# An antibody against a plant RING domain

The binder, an antibody Fv, covers a varied surface on a RING-type E3 ubiquitin transferase from Pentapetalae. An acidic patch leads into a cysteine-rich loop, beside a helix bearing lysine, tryptophan and methionine. All structures and binding outcomes here come from computation, not measurement.

Target sequence: MQQGASDADLNILPKYRFQASKDEEKANIAAGTMVPIETSSGYMANDQILSSEDAECCICLCPYEDGTELHALPCNHHFHSTCIVKWLKMNATCPLCKYNILKGNDQV

Starting design: VH: EVQLVQSGAEVKKPGESLKISCKGSGYNSIMFWIGWVRQMPGKGLEWMGIIDVVDSETRYSPSFQGQVTISADKSISTAYLQWSSLKASDTAMYYCARYDVEEIAFDFWGQGTLVTVSS VL: DIQMTQSPSSLSASVGDRVTITCRASQSVRKRLNWYQQKPGKAPKLLIYAASNLESGVPSRFSGSGSGTDFTLTISSLQPEDFATYYCQQLLRSPNTFGQGTKVEVK

A model of the two together, with the target as the first chain:
């Protein structure tokens, strides 16, 4: 079935808040940090530093702004939460690498 | 098959308003993103902005923020570009193009709408 | 904004020539670089996406290469229908700027 992900499927994805770099000179090197938002899952995740070229959503072609919520997929690609949720509800695969969040990447 | 059909050429005077359209059909993508591109006479391509036709989420190039309005009508799969008060410097060809998220590319383009603004 | 600079601005060539056009970004765009062909009075046509991937229906004489800041479009043997203006565009981040264009003219 080429159906998208359910709300339950989406609720288990790690969520982050983007913290933009406050030092303007350093923003060109490290645009900011993906800081995990606590979920009921109890899974621990670490901060992830994003370079300026990584700190953007390929779905809307816009850079991440301070305070924006992001999702990461099991393939480690990240997106604005609002963008990837819309995408996955229609097609449960990563737009960048085609990883299927319902079945995983069968390691093929 | 994806097709983008734009509204016809426009001849206007400075100060008049204008809304031009880009109607899509044959969508193959879950998200329907339409970008707008300006080409002034004899010049190159300028990216103006982009809209998700489904939820009207928009982004503008800084050069065009506040100069034009990009909007959409999901029910008829149509994106719009509009001016509240045209200037002679708005004379140009305007293209719409579909953004394909998987290719990260503008893979289908409308035929263009020539806008001429003269006194 | 990421600035895109094409070289040359124009060139004259004959049918059968190998044509090379370059595009330089002011900062890395990784491989998010597209090439378009535009003929007078026509809409742009996508040729190459992701720096090196040939769009469906585009002749194999077109190829793209590069990553980061330096990119090249090559036409291995120029045909009469290839006289046009070529644009690069970066799609790493908004605004998704174009190069200024390279016009390929009959010698």
């Amino acid at each position: 079935m080429q159906q998208g992900a359910s709300d339950a499927d989406l609720n288990i994805l790690p969520k982050y808040r983007f913290q933009a770099s406050k030092d303007e000179e350093k923003a060109n090197i490290a645009a900011g940090t993906m800081v995990p938002i606590e979920t009921s899952s109890g899974y621990m995740a670490n901060d992830q530093i994003l370079s300026s070229e990584d700190a953007e959503c390929c779905i809307c072609l816009c850079p991440y702004e301070d305070g924006t919520e992001l999702h990461a997929l099991p393939c480690n690609h990240h997106f604005h939460s609002t963008c990837i949720v819309k995408w996955l509800k229609m097609n449960a695969t990563c737009p960048l690498c085609k990883y299927n969040i319902l079945k995983g990447n069968d390691q093929v | 098959e994806v097709q983008l059909v734009q509204s016809g050429a426009e001849v206007k005077k400075p100060g008049e308003s204008l809304k031009i359209s880009c109607k899509g059909s044959g969508y193959n993508s879950i998200m329907f993103w339409i970008g707008w591109v300006r080409q002034m006479p004899g010049k190159g391509l300028e990216w103006m902005g982009i809209i998700d036709v489904v939820d009207s989420e928009t982004r503008y190039s800084p050069s065009f923020q506040g100069q034009v309005t990009i909007s959409a009508d999901k029910s008829i799969s149509t994106a719009y570009l509009q001016w509240s008060s045209l200037k002679a410097s708005d004379t140009a060809m305007y293209y719409c193009a579909r953004y394909d998220v998987e290719e990260i590319a503008f893979d289908f383009w409308g035929q263009g709408t020539l806008v001429t603004v003269s006194s | 904004d990421i600035q895109m600079t094409q070289s040359p601005s124009s060139l004259s060539a004959s049918v059968g020539d190998r044509v090379t056009i370059t595009c330089r970004a002011s900062q890395s765009v990784r491989k998010r670089l597209n090439w378009y062909q535009q003929k007078p009075g026509k809409a742009p046509k996508l040729l190459i996406y992701a720096a090196s991937n040939l769009e469906s229906g585009v002749p194999s004489r077109f190829s793209g290469s590069g990553s980061g800041t330096d990119f090249t479009l090559t036409i291995s043997s120029l045909q009469p229908e290839d006289f046009a203006t070529y644009y690069c565009q970066q799609l790493l981040r908004s605004p998704n700027t174009f190069g200024q264009g390279t016009k390929v003219e009959v010698k």

H: and L: mark the binder's heavy and light chains, each numbered sequentially, and target residues have no prefix. Each design is made from, and compared with, the best so far, called the parent.

## The acidic patch

Does predicted binding rise after L:R32I? No, it falls sharply. In the parent, this CDR-L1 arginine forms a salt bridge with E56. Isoleucine cannot pair with a carboxylate, which may explain the loss, though the new complex is too uncertain to inspect.

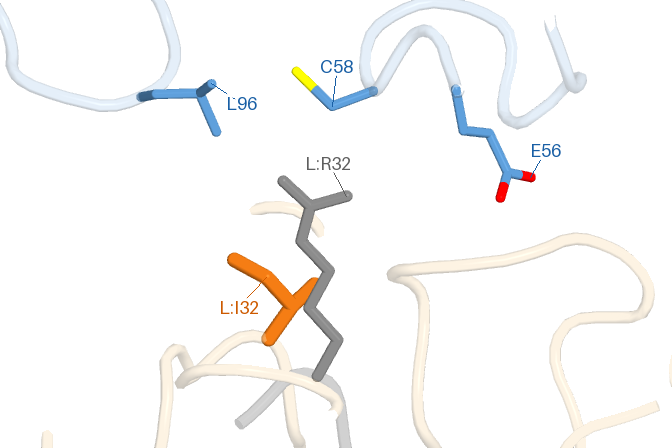
L:R32I near E56, C58 and L96, with the old side chain gray, the new one orange and target residues blue. Dashes in these pictures mark polar contacts in a single prediction; the text counts only contacts that most of the models share.

Should L:S28D/L:S94N bind worse than the parent? Yes, far worse by prediction, with no reliable placement on the target. In the parent, L:S28 hydrogen-bonds to E53, and L:S94 bonds backbone to backbone with L61. An aspartate might repel E53, but either mutation could be responsible.

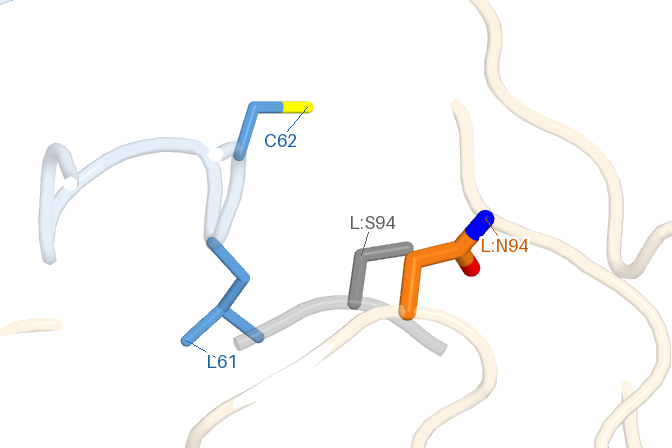
L:S94N beside L61 and C62.

## The heavy-chain loops and neighbouring CDR-L3

Is H:E103R predicted to be the better binder? Yes, and it becomes the parent. Neither side chain at this CDR-H3 position touches the target consistently, so contacts do not explain the gain. An effect on loop shape or overall charge is possible.

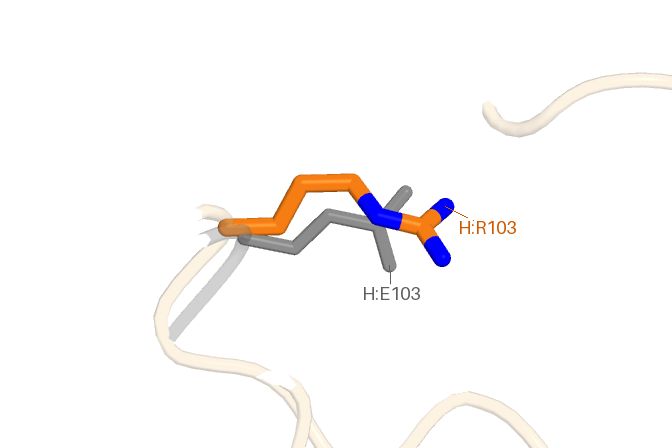
H:E103R, with no target residue close enough to draw.

Is H:W33V/H:D52Y likely to gain or lose affinity? It is predicted to lose. H:W33 rests on I59 and C60, whereas the smaller valine makes no lasting contact. Tyrosine trades the H:D52 salt bridge with K86 for packing against I59 and K86. CDR-H1 also appears to rearrange, with H:F32 meeting the helix as H:I30 leaves it.

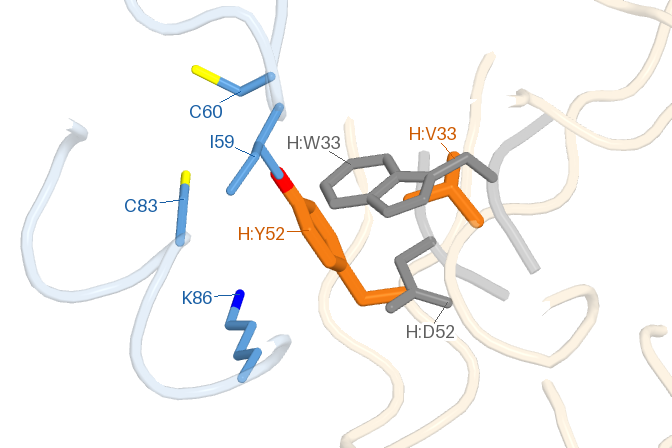
H:W33V/H:D52Y near I59, C60, C83 and K86.

Is modelled binding stronger or weaker for H:D52N/L:R30S/L:L92F/L:N96R? Much weaker. Salt bridges from H:D52 to K86 and from L:R30 to D54 disappear, although the new serine hydrogen-bonds to E53. L:F92 only grazes E53, where leucine packed, while L:R96 adds a bond to the L61 backbone. The lost charge pairs plausibly outweigh the new bonds.

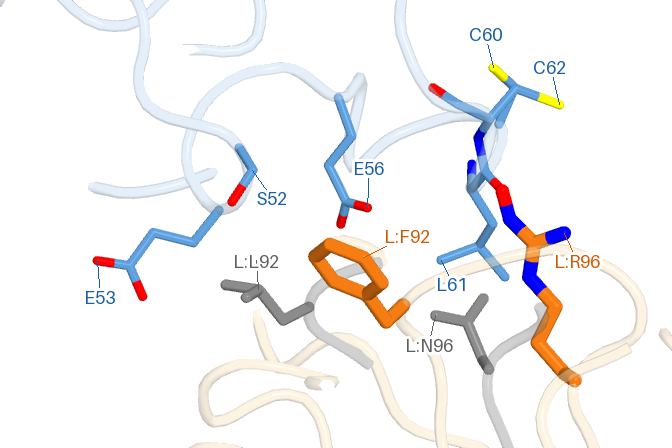
L:L92F and L:N96R near S52, E53, E56 and the C60 to C62 loop.

Does predicted binding rise after H:I104L? No, it stays about level, and the parent is kept. Leucine settles against C58, which isoleucine only brushes. Other contacts fade, including the salt bridge from H:E102 to K98, perhaps cancelling the benefit.

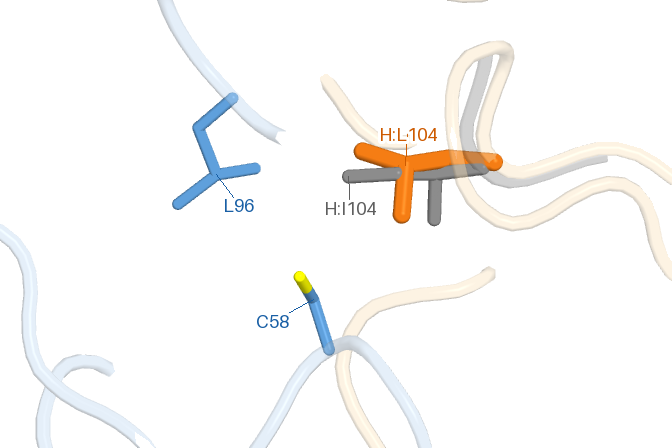
H:I104L beside C58 and L96.

## Around K86 and the cysteine loop

Should H:I30A/H:D52F/H:E57D/L:R93K bind worse than the parent? No, it is predicted to bind better, and all four mutations carry forward. In CDR-H2, H:F52 packs against K86 in place of a salt bridge, while H:D57 makes one where glutamate hardly reached. A ring along the lysine's hydrocarbon stem and an acid at its tip make chemical sense, though no mutation is tested alone. H:A30 has less contact with M90 than isoleucine, and L:K93, like arginine, touches the target only lightly.

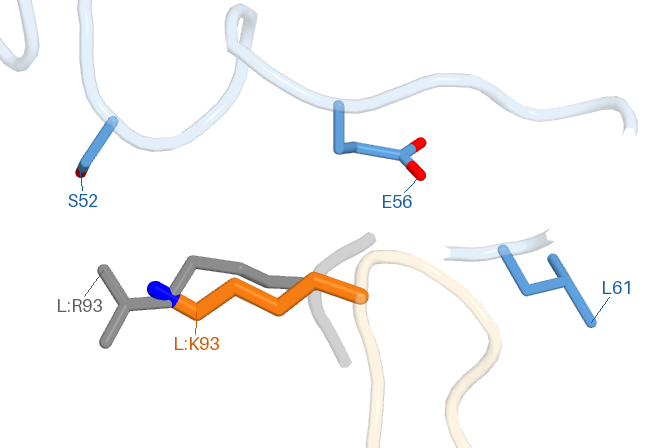
L:R93K near S52, E56 and L61.

Is H:D57K/L:N96L predicted to be the better binder? No, it is predicted to be far worse. H:K57 loses the salt bridge to K86 and merely skims C60, H80 and C83. L:L96 packs on L61 much as asparagine does, so the charge reversal beside K86 is the likelier cause.

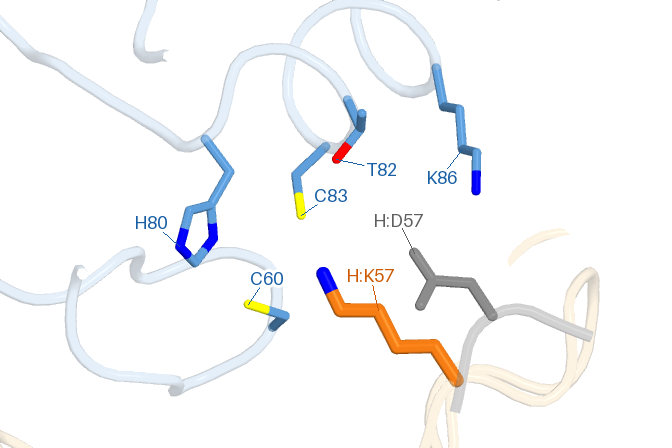
H:D57K among C60, H80, T82, C83 and K86.

Is H:F32Y/H:I104L likely to gain or lose affinity? It is predicted to gain, and becomes the parent. Leucine again fits against C58, and H:W33 picks up C83, while neither ring at H:32 holds a target contact. Since H:I104L alone was neutral in an earlier parent, the gain may depend on the tyrosine or on the intervening mutations.

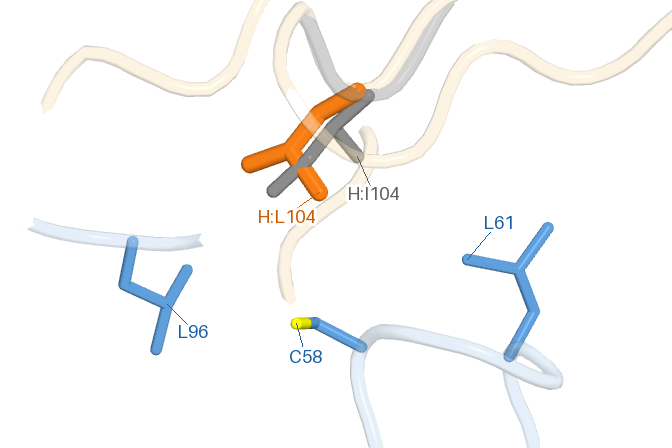
H:I104L near C58, L61 and L96.

Is modelled binding stronger or weaker for H:A30G/H:R59K/H:F106L/L:R30F? Much weaker, with no trustworthy arrangement of the complex. In the parent, H:A30 meets M90, H:R59 lies on C60 and C62 and hydrogen-bonds to H80, H:F106 covers L61, and L:R30 pairs with D54. With so much disturbed, no single cause stands out.

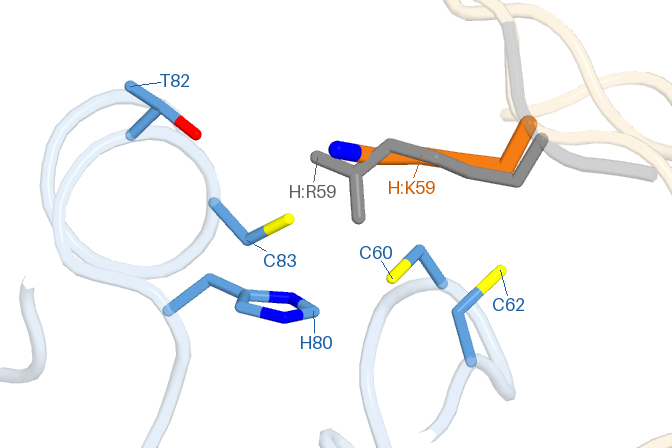
H:R59K near C60, C62, H80, T82 and C83.

Does predicted binding rise after H:N28S/H:F52D/H:V54F/H:R103K? No, it stays roughly flat, so the parent stands. H:D52 restores a salt bridge to K86 in place of ring packing, suggesting that either chemistry can serve. Position H:28 loses a faint touch on M90, and H:54 and H:103 remain without steady contacts.

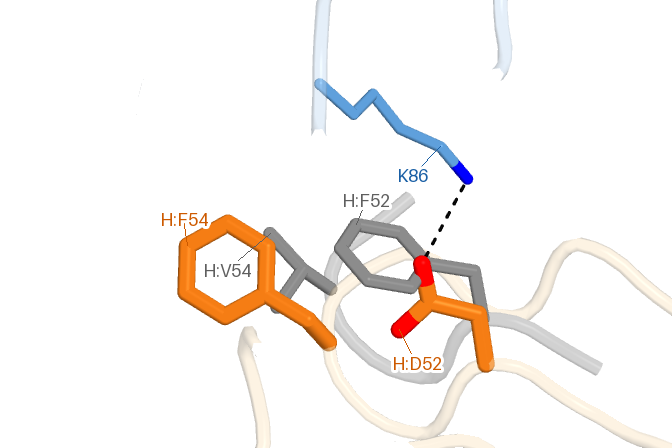
H:F52D and H:V54F near K86.

Should H:F52D/H:D57E/H:L104I/L:K93L bind worse than the parent? Yes, it is expected to bind far worse. Both acids pair with K86, but H:I104 loosens from C58. L:L93 rests against S52 and E56 without the hydrogen bond that lysine makes to S52 in this parent. The heavy-chain mutations all restore earlier residues, so a greasy leucine in the acidic patch is a suspect, though not an isolated one.

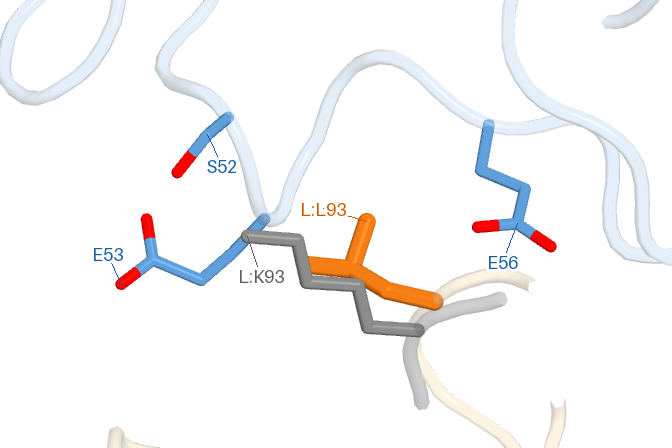
L:K93L beside S52, E53 and E56.

Is H:A30G/H:D55W/H:D57E/H:Y99F predicted to be the better binder? No, it is predicted to be far worse, and its position on the target is unresolved. Tryptophan removes the charge that H:D55 offers K86, and phenylalanine lacks the hydroxyl with which H:Y99 presumably bonds to the C58 backbone. Trimming H:A30 beside M90 or lengthening H:D57 beside K86 could also contribute.

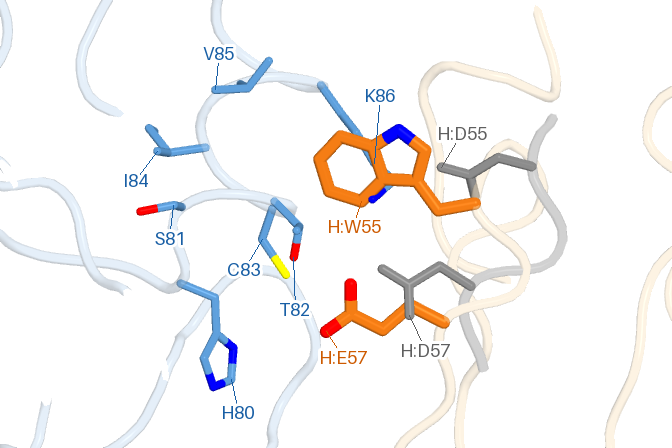
H:D55W and H:D57E, laid onto the parent's pose, beside target residues H80 to K86.

## The hydrophobic patch and its rim

Is H:L104R likely to gain or lose affinity? It is predicted to lose heavily, and no dependable complex emerges. The parent's leucine lies against C58, near L96. A long, charged side chain probably suits this nonpolar spot poorly, even with E56 nearby.

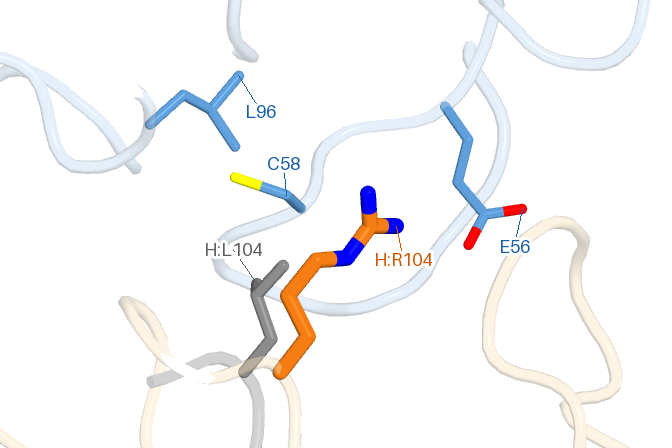
H:L104R near E56, C58 and L96.

Is modelled binding stronger or weaker for H:F52N/L:S94T? Weaker. Asparagine scarcely reaches K86, offering neither a ring nor a charge. Threonine exchanges the backbone bond from L:S94 to E56 for packing on L61 and a bond to its backbone. Links from H:W33 to C83, H:R59 to H80 and H:E102 to K98 also lapse, and either mutation could be the cause.

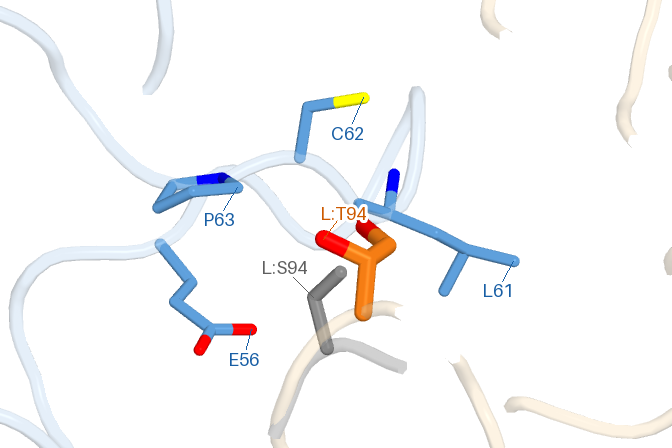
L:S94T near E56, L61, C62 and P63.

Does predicted binding rise after H:M31V? No, it is about unchanged, and the parent stays. Valine keeps methionine's contact with M90 and also meets W87. This CDR-H1 site seems to accept either hydrophobic shape.

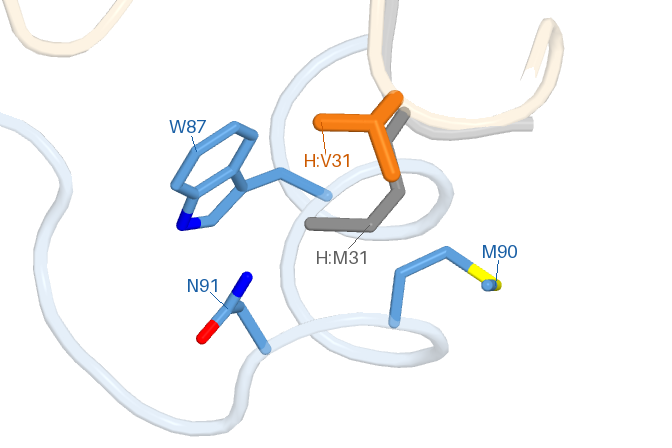
H:M31V beside W87, M90 and N91.

Should L:L91Y bind worse than the parent? No, it is predicted to bind better, and it is kept. This CDR-L3 tyrosine touches L61 less than leucine does, so the benefit looks indirect. H:L104 now packs on P95 and L:R32 on L96, while H:E102 swaps its salt bridge with K98 for a backbone hydrogen bond. The larger ring may reposition the neighbouring loops.

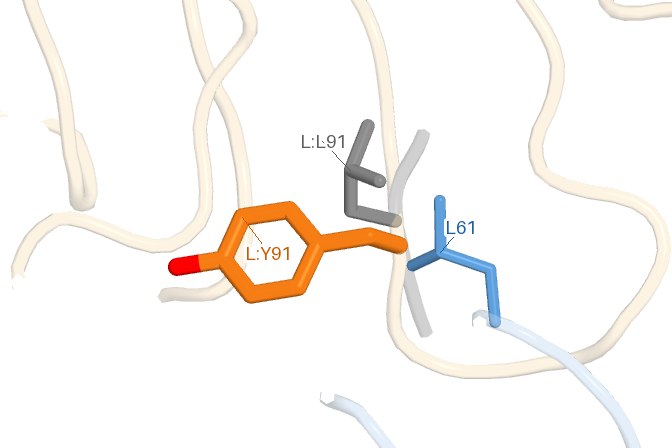
L:L91Y beside L61.

## What this target wants

The L:L91Y design is the best overall, with a confidently modelled interface and far better predicted binding than the start. It carries H:I30A/H:F32Y/H:D52F/H:E57D/H:E103R/H:I104L/L:L91Y/L:R93K.

Final design: VH: EVQLVQSGAEVKKPGESLKISCKGSGYNSAMYWIGWVRQMPGKGLEWMGIIFVVDSDTRYSPSFQGQVTISADKSISTAYLQWSSLKASDTAMYYCARYDVERLAFDFWGQGTLVTVSS VL: DIQMTQSPSSLSASVGDRVTITCRASQSVRKRLNWYQQKPGKAPKLLIYAASNLESGVPSRFSGSGSGTDFTLTISSLQPEDFATYYCQQYLKSPNTFGQGTKVEVK

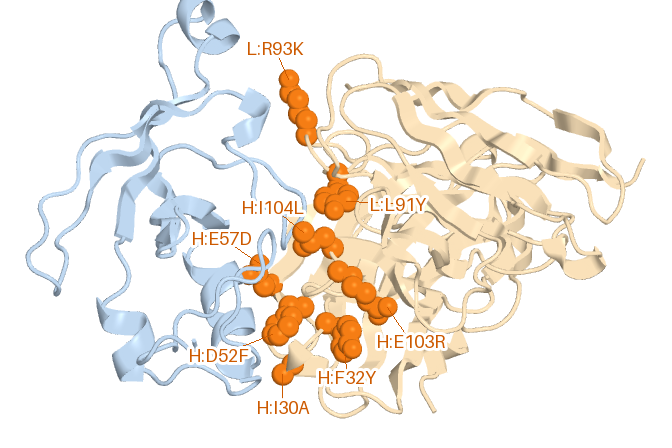
The final complex, with the target pale blue, the binder pale orange and side chains changed from the start as orange spheres.

The predictions favor nonpolar cover over the cysteine loop and its neighbours: H:W33 on I59 and C60, H:V101 on I59, W87 and P95, H:L104 on C58, and H:F106 on L61. H:Y99 and H:R59 add hydrogen bonds to C58 and H80. Around K86, they favor acids at H:55 and H:57, with phenylalanine or aspartate at H:52. Toward the acidic patch, they favor the basic L:R30, L:R32 and L:K93. Methionine or valine serves at H:31, while H:R103 and L:Y91 appear to help indirectly.

The clearest things to avoid, each tested alone, are isoleucine at L:32 and arginine at H:104. Combined mutations give less certain warnings against lysine at H:57, asparagine at H:52, a small residue at H:33, and loss of charge at L:30 or L:93.